Nanobody design against UPF0102 protein PTH_1707

The target was UPF0102 protein PTH_1707 from Pelotomaculum thermopropionicum.

Target sequence: MADARKLLGRMGEEAAARYLEKKGCRILSRNHCCRLGELDLVVSDGDVLVFVEVRARTGEEYGLAQESITGRKKSRLRLLAWQYLKEKGKTGSMCRFDVIAVLFDREGRVKRLEHFENAF

Starting nanobody, numbered sequentially along the chain: EVQLVESGGGVVQPGGSLRLSCAASGFTISSYDMYWYRQAAGIERELIASITSDGSTYYVDSVKGRFTISRDNSENTMYLQMNSLRAEDTGLYYCATIMWRSGRLIDVWGQGTLVTVSS

Co-folded model of the target and the binder:
Amino acid sequence: MADARKLLGRMGEEAAARYLEKKGCRILSRNHCCRLGELDLVVSDGDVLVFVEVRARTGEEYGLAQESITGRKKSRLRLLAWQYLKEKGKTGSMCRFDVIAVLFDREGRVKRLEHFENAF
Amino acid sequence: EVQLVESGGGVVQPGGSLRLSCAASGFTISSYDMYWYRQAAGIERELIASITSDGSTYYVDSVKGRFTISRDNSENTMYLQMNSLRAEDTGLYYCATIMWRSGRLIDVWGQGTLVTVSS
């Protein structure tokens, strides 16, 4: 129930991290938390800092790419990214926001992974 | 050049109300997520409310139900209606946005408007 949803989220983040590493990105942070919320993944793609929101679903769902992040969630993610940059002394760095949608089968294997660069 | 200018601060008794304004120039307010921050003496600025470009709102627990963020796109102005004010609400109030410019995030702030809640 609540534990199953948390597990699915962690599985999605792990799958996204492995995918990004295979693409040559370096993982800088996982689940970066502060008072305002959490950034799922922060990676470097060369000199560009990429803030990645991960969406994980089971095999019954269509339209993973069609689910939009709400305006409130986008606002929160931009603020969290700004705070991350301040904390790391990287204000002024090139950055972007990506979404990775991961669809799992019933055995917990990745059925489909979609990466949306510059998603918002 | 982008600019934010707050107004509407002042002295008010506990339980009173104030409406703050944040006038924007150099950009269209409806295209950006907008924020209200508060800074009490000796404390760092803290986010208290936000409104996204599509109109979704967020409030911290300490102001939820008492404060209302809104905007008037025709006046390019954001507002903060503050009701049931408490002494703890005293501080400098800033409006802000975070812009995406040339692949970088930059913050834009107003100068702040002072709100004093005292009997």

All structures and outcomes described here were predicted by computation, and none was measured in an experiment.

Round 1 made G103A in the binder's CDR3, and the score was essentially unchanged. Ala103 formed the same backbone-to-backbone hydrogen bond with target Cys95 as glycine had. Such a bond needs no side chain, and the added methyl group appeared to bring nothing. Gly103 stayed.

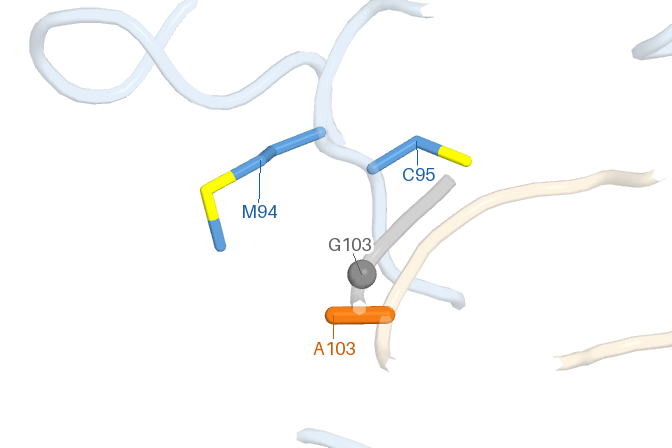
G103A beside target Met94 and Cys95, with the old side chain in gray, the new one in orange and target residues in blue. The close-ups each come from a single predicted structure, whose polar contacts are dashed; some don't hold up in repeat predictions, and the text doesn't count them.

Round 2 introduced Y58E in CDR2, and the modelled interface improved. Tyr58 had only grazed target Arg76, whereas Glu58 formed a salt bridge with it and lay against target Arg72. An acidic side chain suits this positively charged stretch of helix, which probably outweighed the loss of contact between binder Leu47 and target Leu36. Y58E entered the working design.

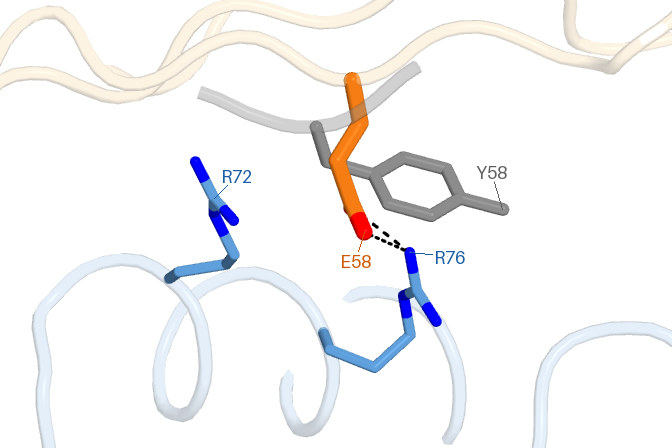
Y58E with target Arg72 and Arg76.

Round 3 combined T57N in CDR2 with L105Y and D107W in CDR3, and scored far below the working design. The backbone of binder Thr57 had hydrogen-bonded to target Arg72, Asp107 had rested on target Trp82, and Leu105 had nestled among target Ala81, Trp82, Leu85, Cys95 and Phe97. The variant could not be placed reliably on the target. The aromatic rings may have crowded the hydrophobic patch, but no single mutation could be blamed, and all were dropped.

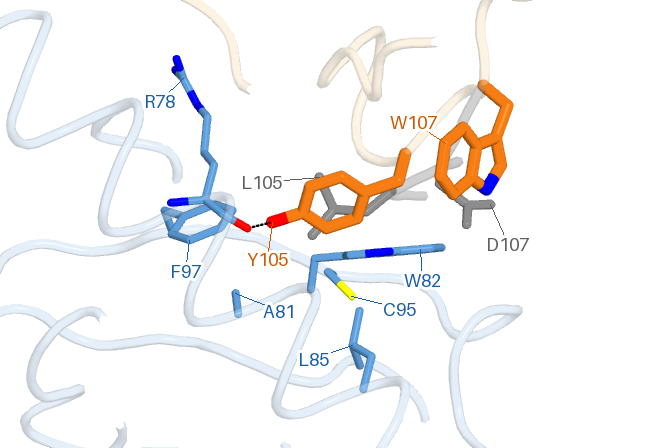
L105Y and D107W with target Arg78, Ala81, Trp82, Leu85, Cys95 and Phe97.

In round 4, I98Y in CDR3 proved far inferior by the score. Ile98 had sat against Leu79 and Trp82 on the target helix, and with tyrosine no dependable binding arrangement emerged. A long, rigid ring with a polar tip may not have fitted there. Ile98 was retained.

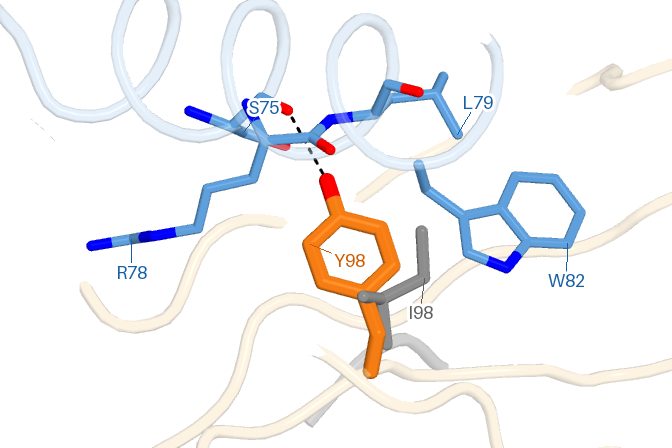
I98Y with target Ser75, Arg78, Leu79 and Trp82.

Round 5 tried R104N in CDR3, and the modelled interface deteriorated sharply. Arg104 had hydrogen-bonded to the backbone of target Gly92 and lain along Gly92 and Met94. The variant's position on the target was uncertain, possibly because asparagine was too short to reach along this loop in the same way. The mutation was discarded.

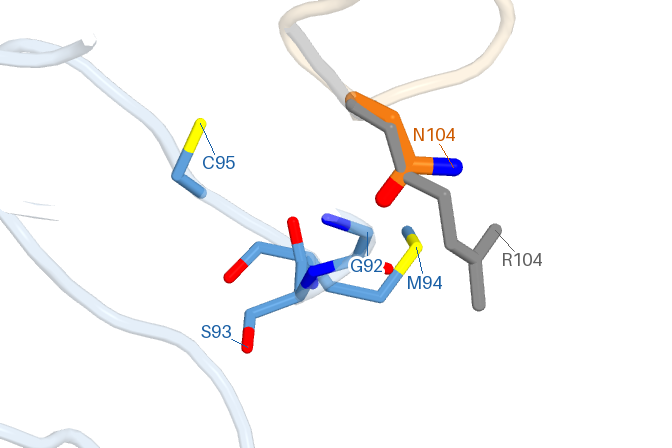
R104N with target Gly92, Ser93 and Met94.

With W100F in CDR3, round 6 scored above the working design. Trp100 had touched Cys95, Arg96 and Phe97 on a target strand. Phe100 kept Cys95 and Phe97 but gave up Arg96, and binder Thr52 lost contact with target Arg72. These losses did not explain the gain, although the smaller ring may have fitted the nonpolar surface more comfortably. W100F was carried forward.

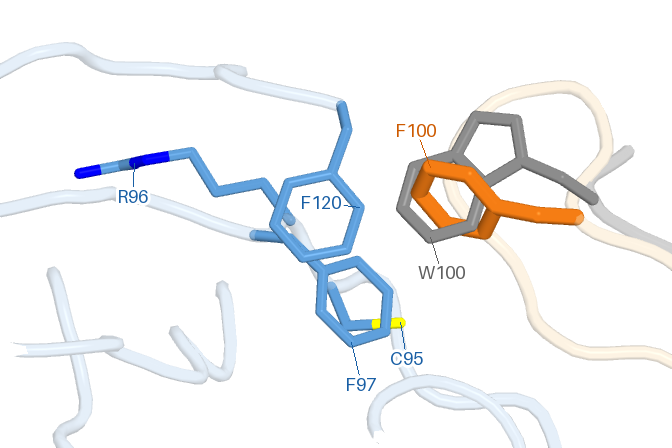
W100F with target Cys95, Arg96, Phe97 and Phe120.

Round 7 made S102I in CDR3 and came out about level with the working design. Serine and isoleucine alike only brushed target Met94, so the added hydrophobic bulk apparently found little to cover. Binder Thr52 regained its contact with target Arg72 without evident benefit. Ser102 stayed.

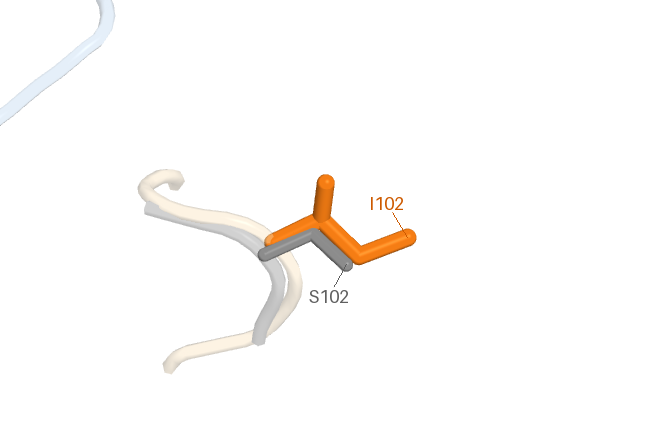
S102I, with no target residue near enough to be drawn.

In round 8, D33N in CDR1 was inferior by the score. Like aspartate, Asn33 touched target Ser75 and hydrogen-bonded to it. Elsewhere, binder Phe100 gained contact with target Arg78, while binder Ile98 lost target Leu79. That shift, or the removal of a negative charge near a basic helix, might have mattered, but the contacts at position 33 gave no explanation. The mutation was not kept.

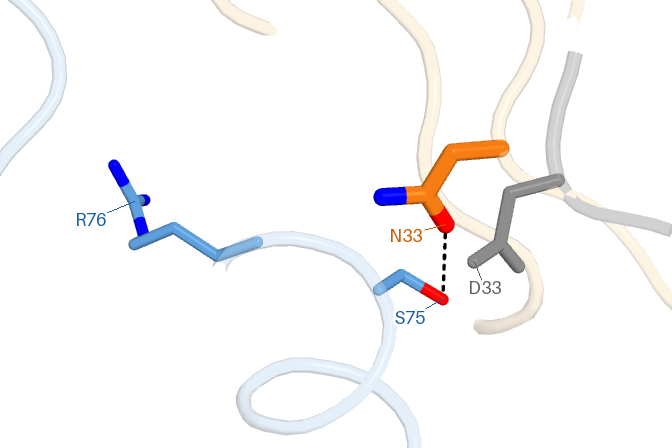
D33N with target Ser75 and Arg76.

Round 9 brought together Y35L in CDR1, E58D in CDR2 and F100V in CDR3, and the modelled interface deteriorated. Binder Tyr35 had hydrogen-bonded to target Ser75, whereas Leu35 leaned on target Leu79. Glu58 had formed salt bridges with target Arg72 and Arg76, but the shorter Asp58 paired with target Arg35. Val100 met target Arg78 in place of Cys95 and Phe97. The changed partners suggested that the binder had shifted as a whole, and the set was dropped.

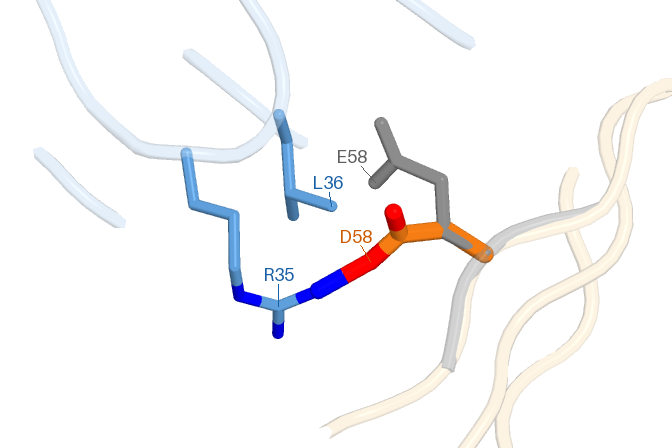
E58D with target Arg35 and Leu36, the old binder laid onto the new pose.

Round 10 combined D33S in CDR1 with I98L and M-for-Asp mutation D107M in CDR3, and the result was superior by the score. Ser33 preserved the hydrogen bond to target Ser75. Leu98 stayed on target Trp82 and exchanged Leu79 for Arg78, while Met107 rested on Trp82 as aspartate had. Methionine is plausibly a better neighbour for an indole ring than a carboxylate, but its contribution was not isolated. All three mutations joined the working design.

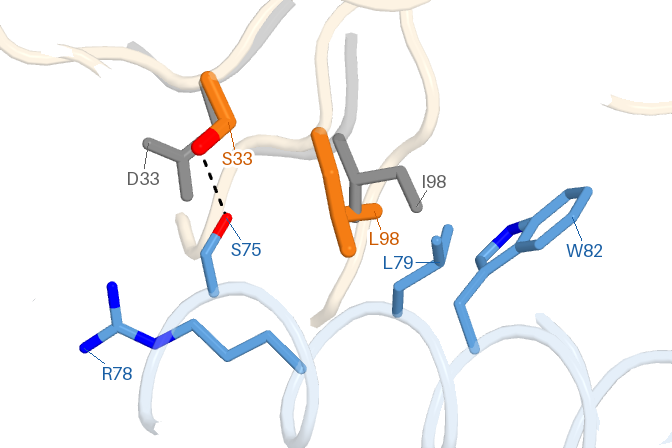
I98L and D33S with target Ser75, Arg78, Leu79 and Trp82.

T28A in CDR1, tried in round 11, left the score about where it was. Neither threonine nor alanine made lasting contact with the target, consistent with a position outside the interface. Thr28 remained.

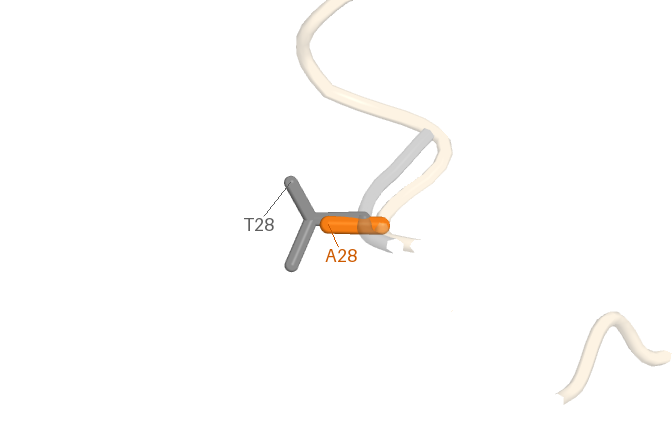
T28A, with no target residue close enough to show.

Round 12 made I29L in CDR1, and the modelled interface neither improved nor deteriorated. The swap preserved hydrophobic character, and neither side chain engaged the target consistently. Ile29 was retained.

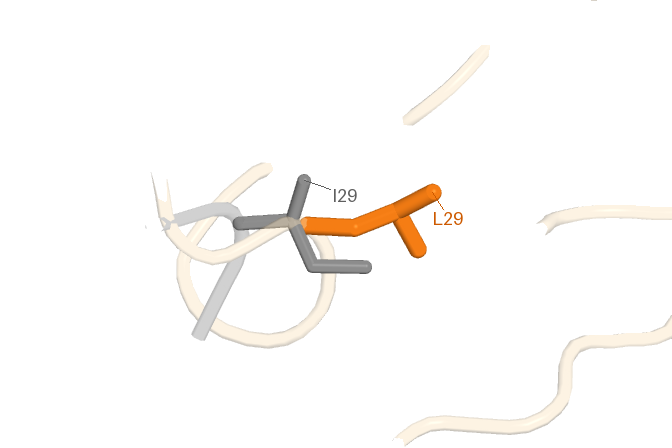
I29L, with no target residue within drawing range.

Round 13 joined Y35A in CDR1, T52Q in CDR2 and R104E in CDR3, and scored far below the working design. Binder Tyr35 had by then been resting on target Leu79 and Thr52 on target Arg72, while Arg104 held the target loop at Gly92 and Met94. No trustworthy placement was found for the variant. This echoed R104N, although removing the Tyr35 ring or lengthening residue 52 could also have contributed. None of the mutations was kept.

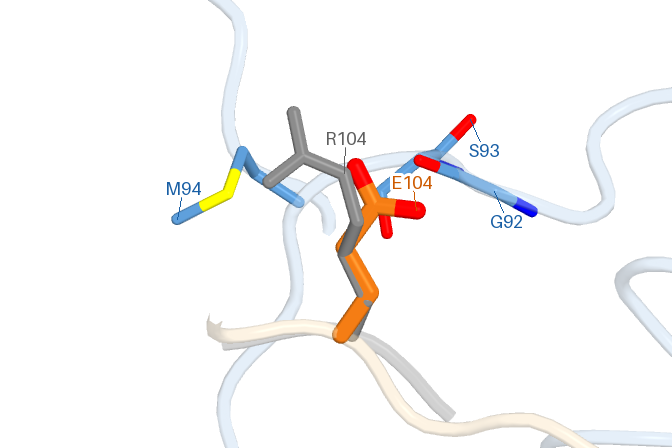
R104E with target Gly92, Ser93 and Met94, the variant laid onto the earlier design's pose.

In round 14, T52S in CDR2 with L105I and M107E in CDR3 made the modelled interface deteriorate greatly. Ser52 still touched target Arg72. Ile105 kept target Ala81, Trp82 and Cys95 but lost Arg78, Leu85 and Phe97, and binder Leu98 also lost Arg78. Glu107 remained against Trp82 and added a hydrogen bond to it, which apparently could not make up for the thinner packing. The set was discarded.

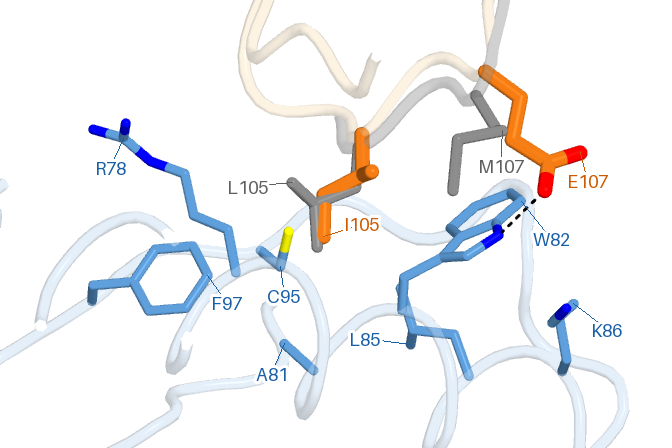
L105I and M107E with target Arg78, Ala81, Trp82, Leu85, Lys86, Cys95 and Phe97.

Round 15 tested L105I alone, which was inferior by the score. Ile105 kept leucine's contacts with target Ala81, Trp82, Leu85, Cys95 and Phe97, but no longer reached Arg78. The two side chains are the same size and branch differently, so shape seemed to matter here. The setback was smaller than in round 14, suggesting that T52S, M107E or both had added to that loss. Leu105 stayed.

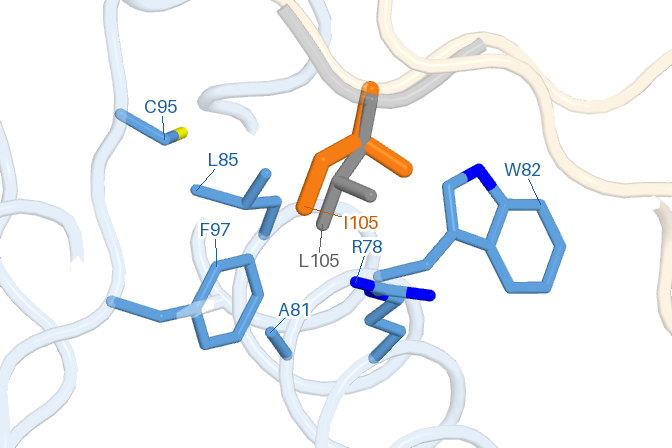
L105I with target Arg78, Ala81, Trp82, Leu85, Cys95 and Phe97.

Round 16 introduced Y35M in CDR1 and scored below the working design. Methionine lay against target Leu79 just as tyrosine had, so the contacts did not account for the difference. A flat, rigid ring may have supported this surface better than a flexible chain. Tyr35 was retained.

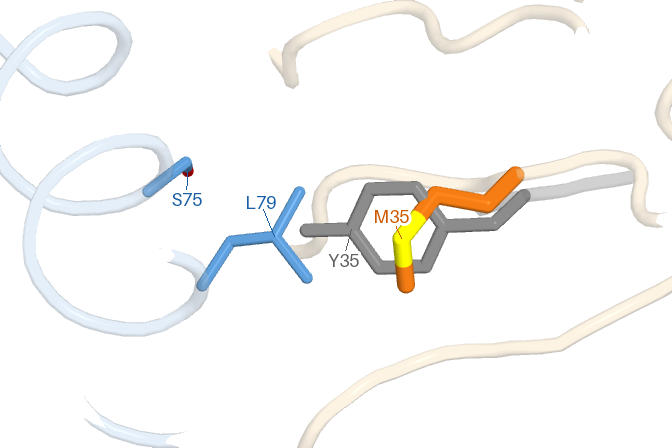
Y35M with target Ser75 and Leu79.

With F100V in CDR3, the modelled interface deteriorated in round 17. Phe100 had covered target Cys95 and Phe97, whereas Val100 made no persistent target contact. Binder Leu105 also lost Cys95 and Phe97, suggesting that the ring had helped seat neighbouring parts of CDR3 against the strand. Phe100 was kept.

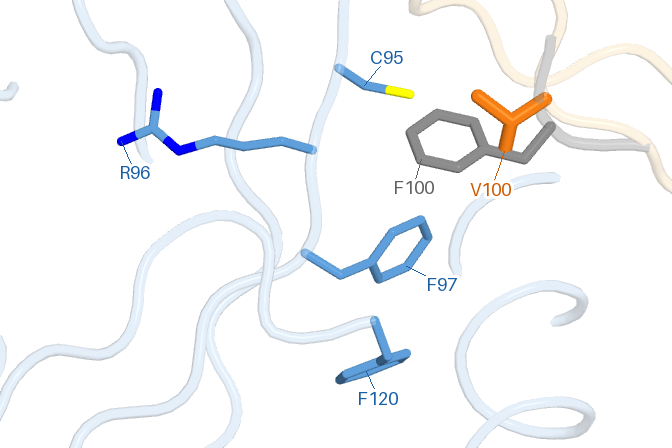
F100V with target Cys95, Arg96, Phe97 and Phe120.

The best design overall was the working design from round 10, carrying D33S, Y58E, I98L, W100F and D107M. It scored far above the starting nanobody, and its interface was predicted with confidence.

Final sequence: EVQLVESGGGVVQPGGSLRLSCAASGFTISSYSMYWYRQAAGIERELIASITSDGSTEYVDSVKGRFTISRDNSENTMYLQMNSLRAEDTGLYYCATLMFRSGRLIMVWGQGTLVTVSS

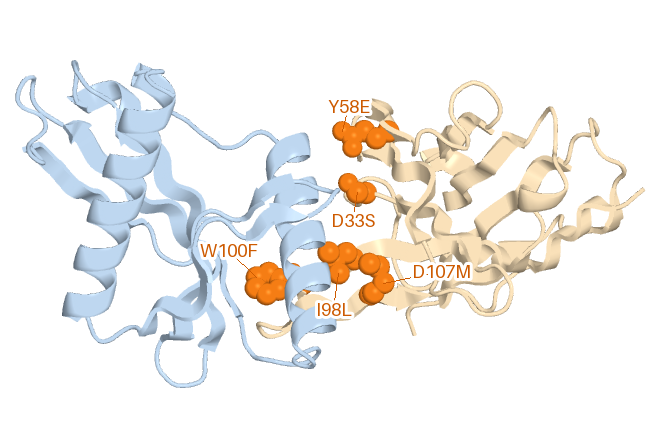
The whole final complex, with the target in pale blue, the binder in pale orange and the side chains that differ from the start as orange spheres.

Against this target, the predictions favored a hydrophobic CDR3 surface spanning the helix around Trp82 and the strand at Cys95 and Phe97. Binder Leu105 bridged the two and was preferred to isoleucine. At position 100, phenylalanine outperformed both the larger tryptophan and the smaller valine. Binder Leu98, Met107 and framework Trp109 gathered around target Trp82, although Leu98 and Met107 were only assessed together with Ser33. Alongside this patch, binder residue 103, as glycine or alanine, hydrogen-bonded through its backbone to target Cys95, and the long Arg104 reached target Gly92 and Met94.

Along the basic part of the target helix, the predictions favored glutamate at binder position 58 to pair with Arg76, and tyrosine at 35 to cover Leu79. Binder Ser33 supplied a hydrogen bond to target Ser75, and Thr52 rested on target Arg72. The predictions weighed against tyrosine at binder position 98, asparagine at 33 or 104, methionine at 35, and the combination that put bulky rings at 105 and 107. The mutations tried at 28, 29 and 102, on or beyond the edge of the interface, offered no predicted gain.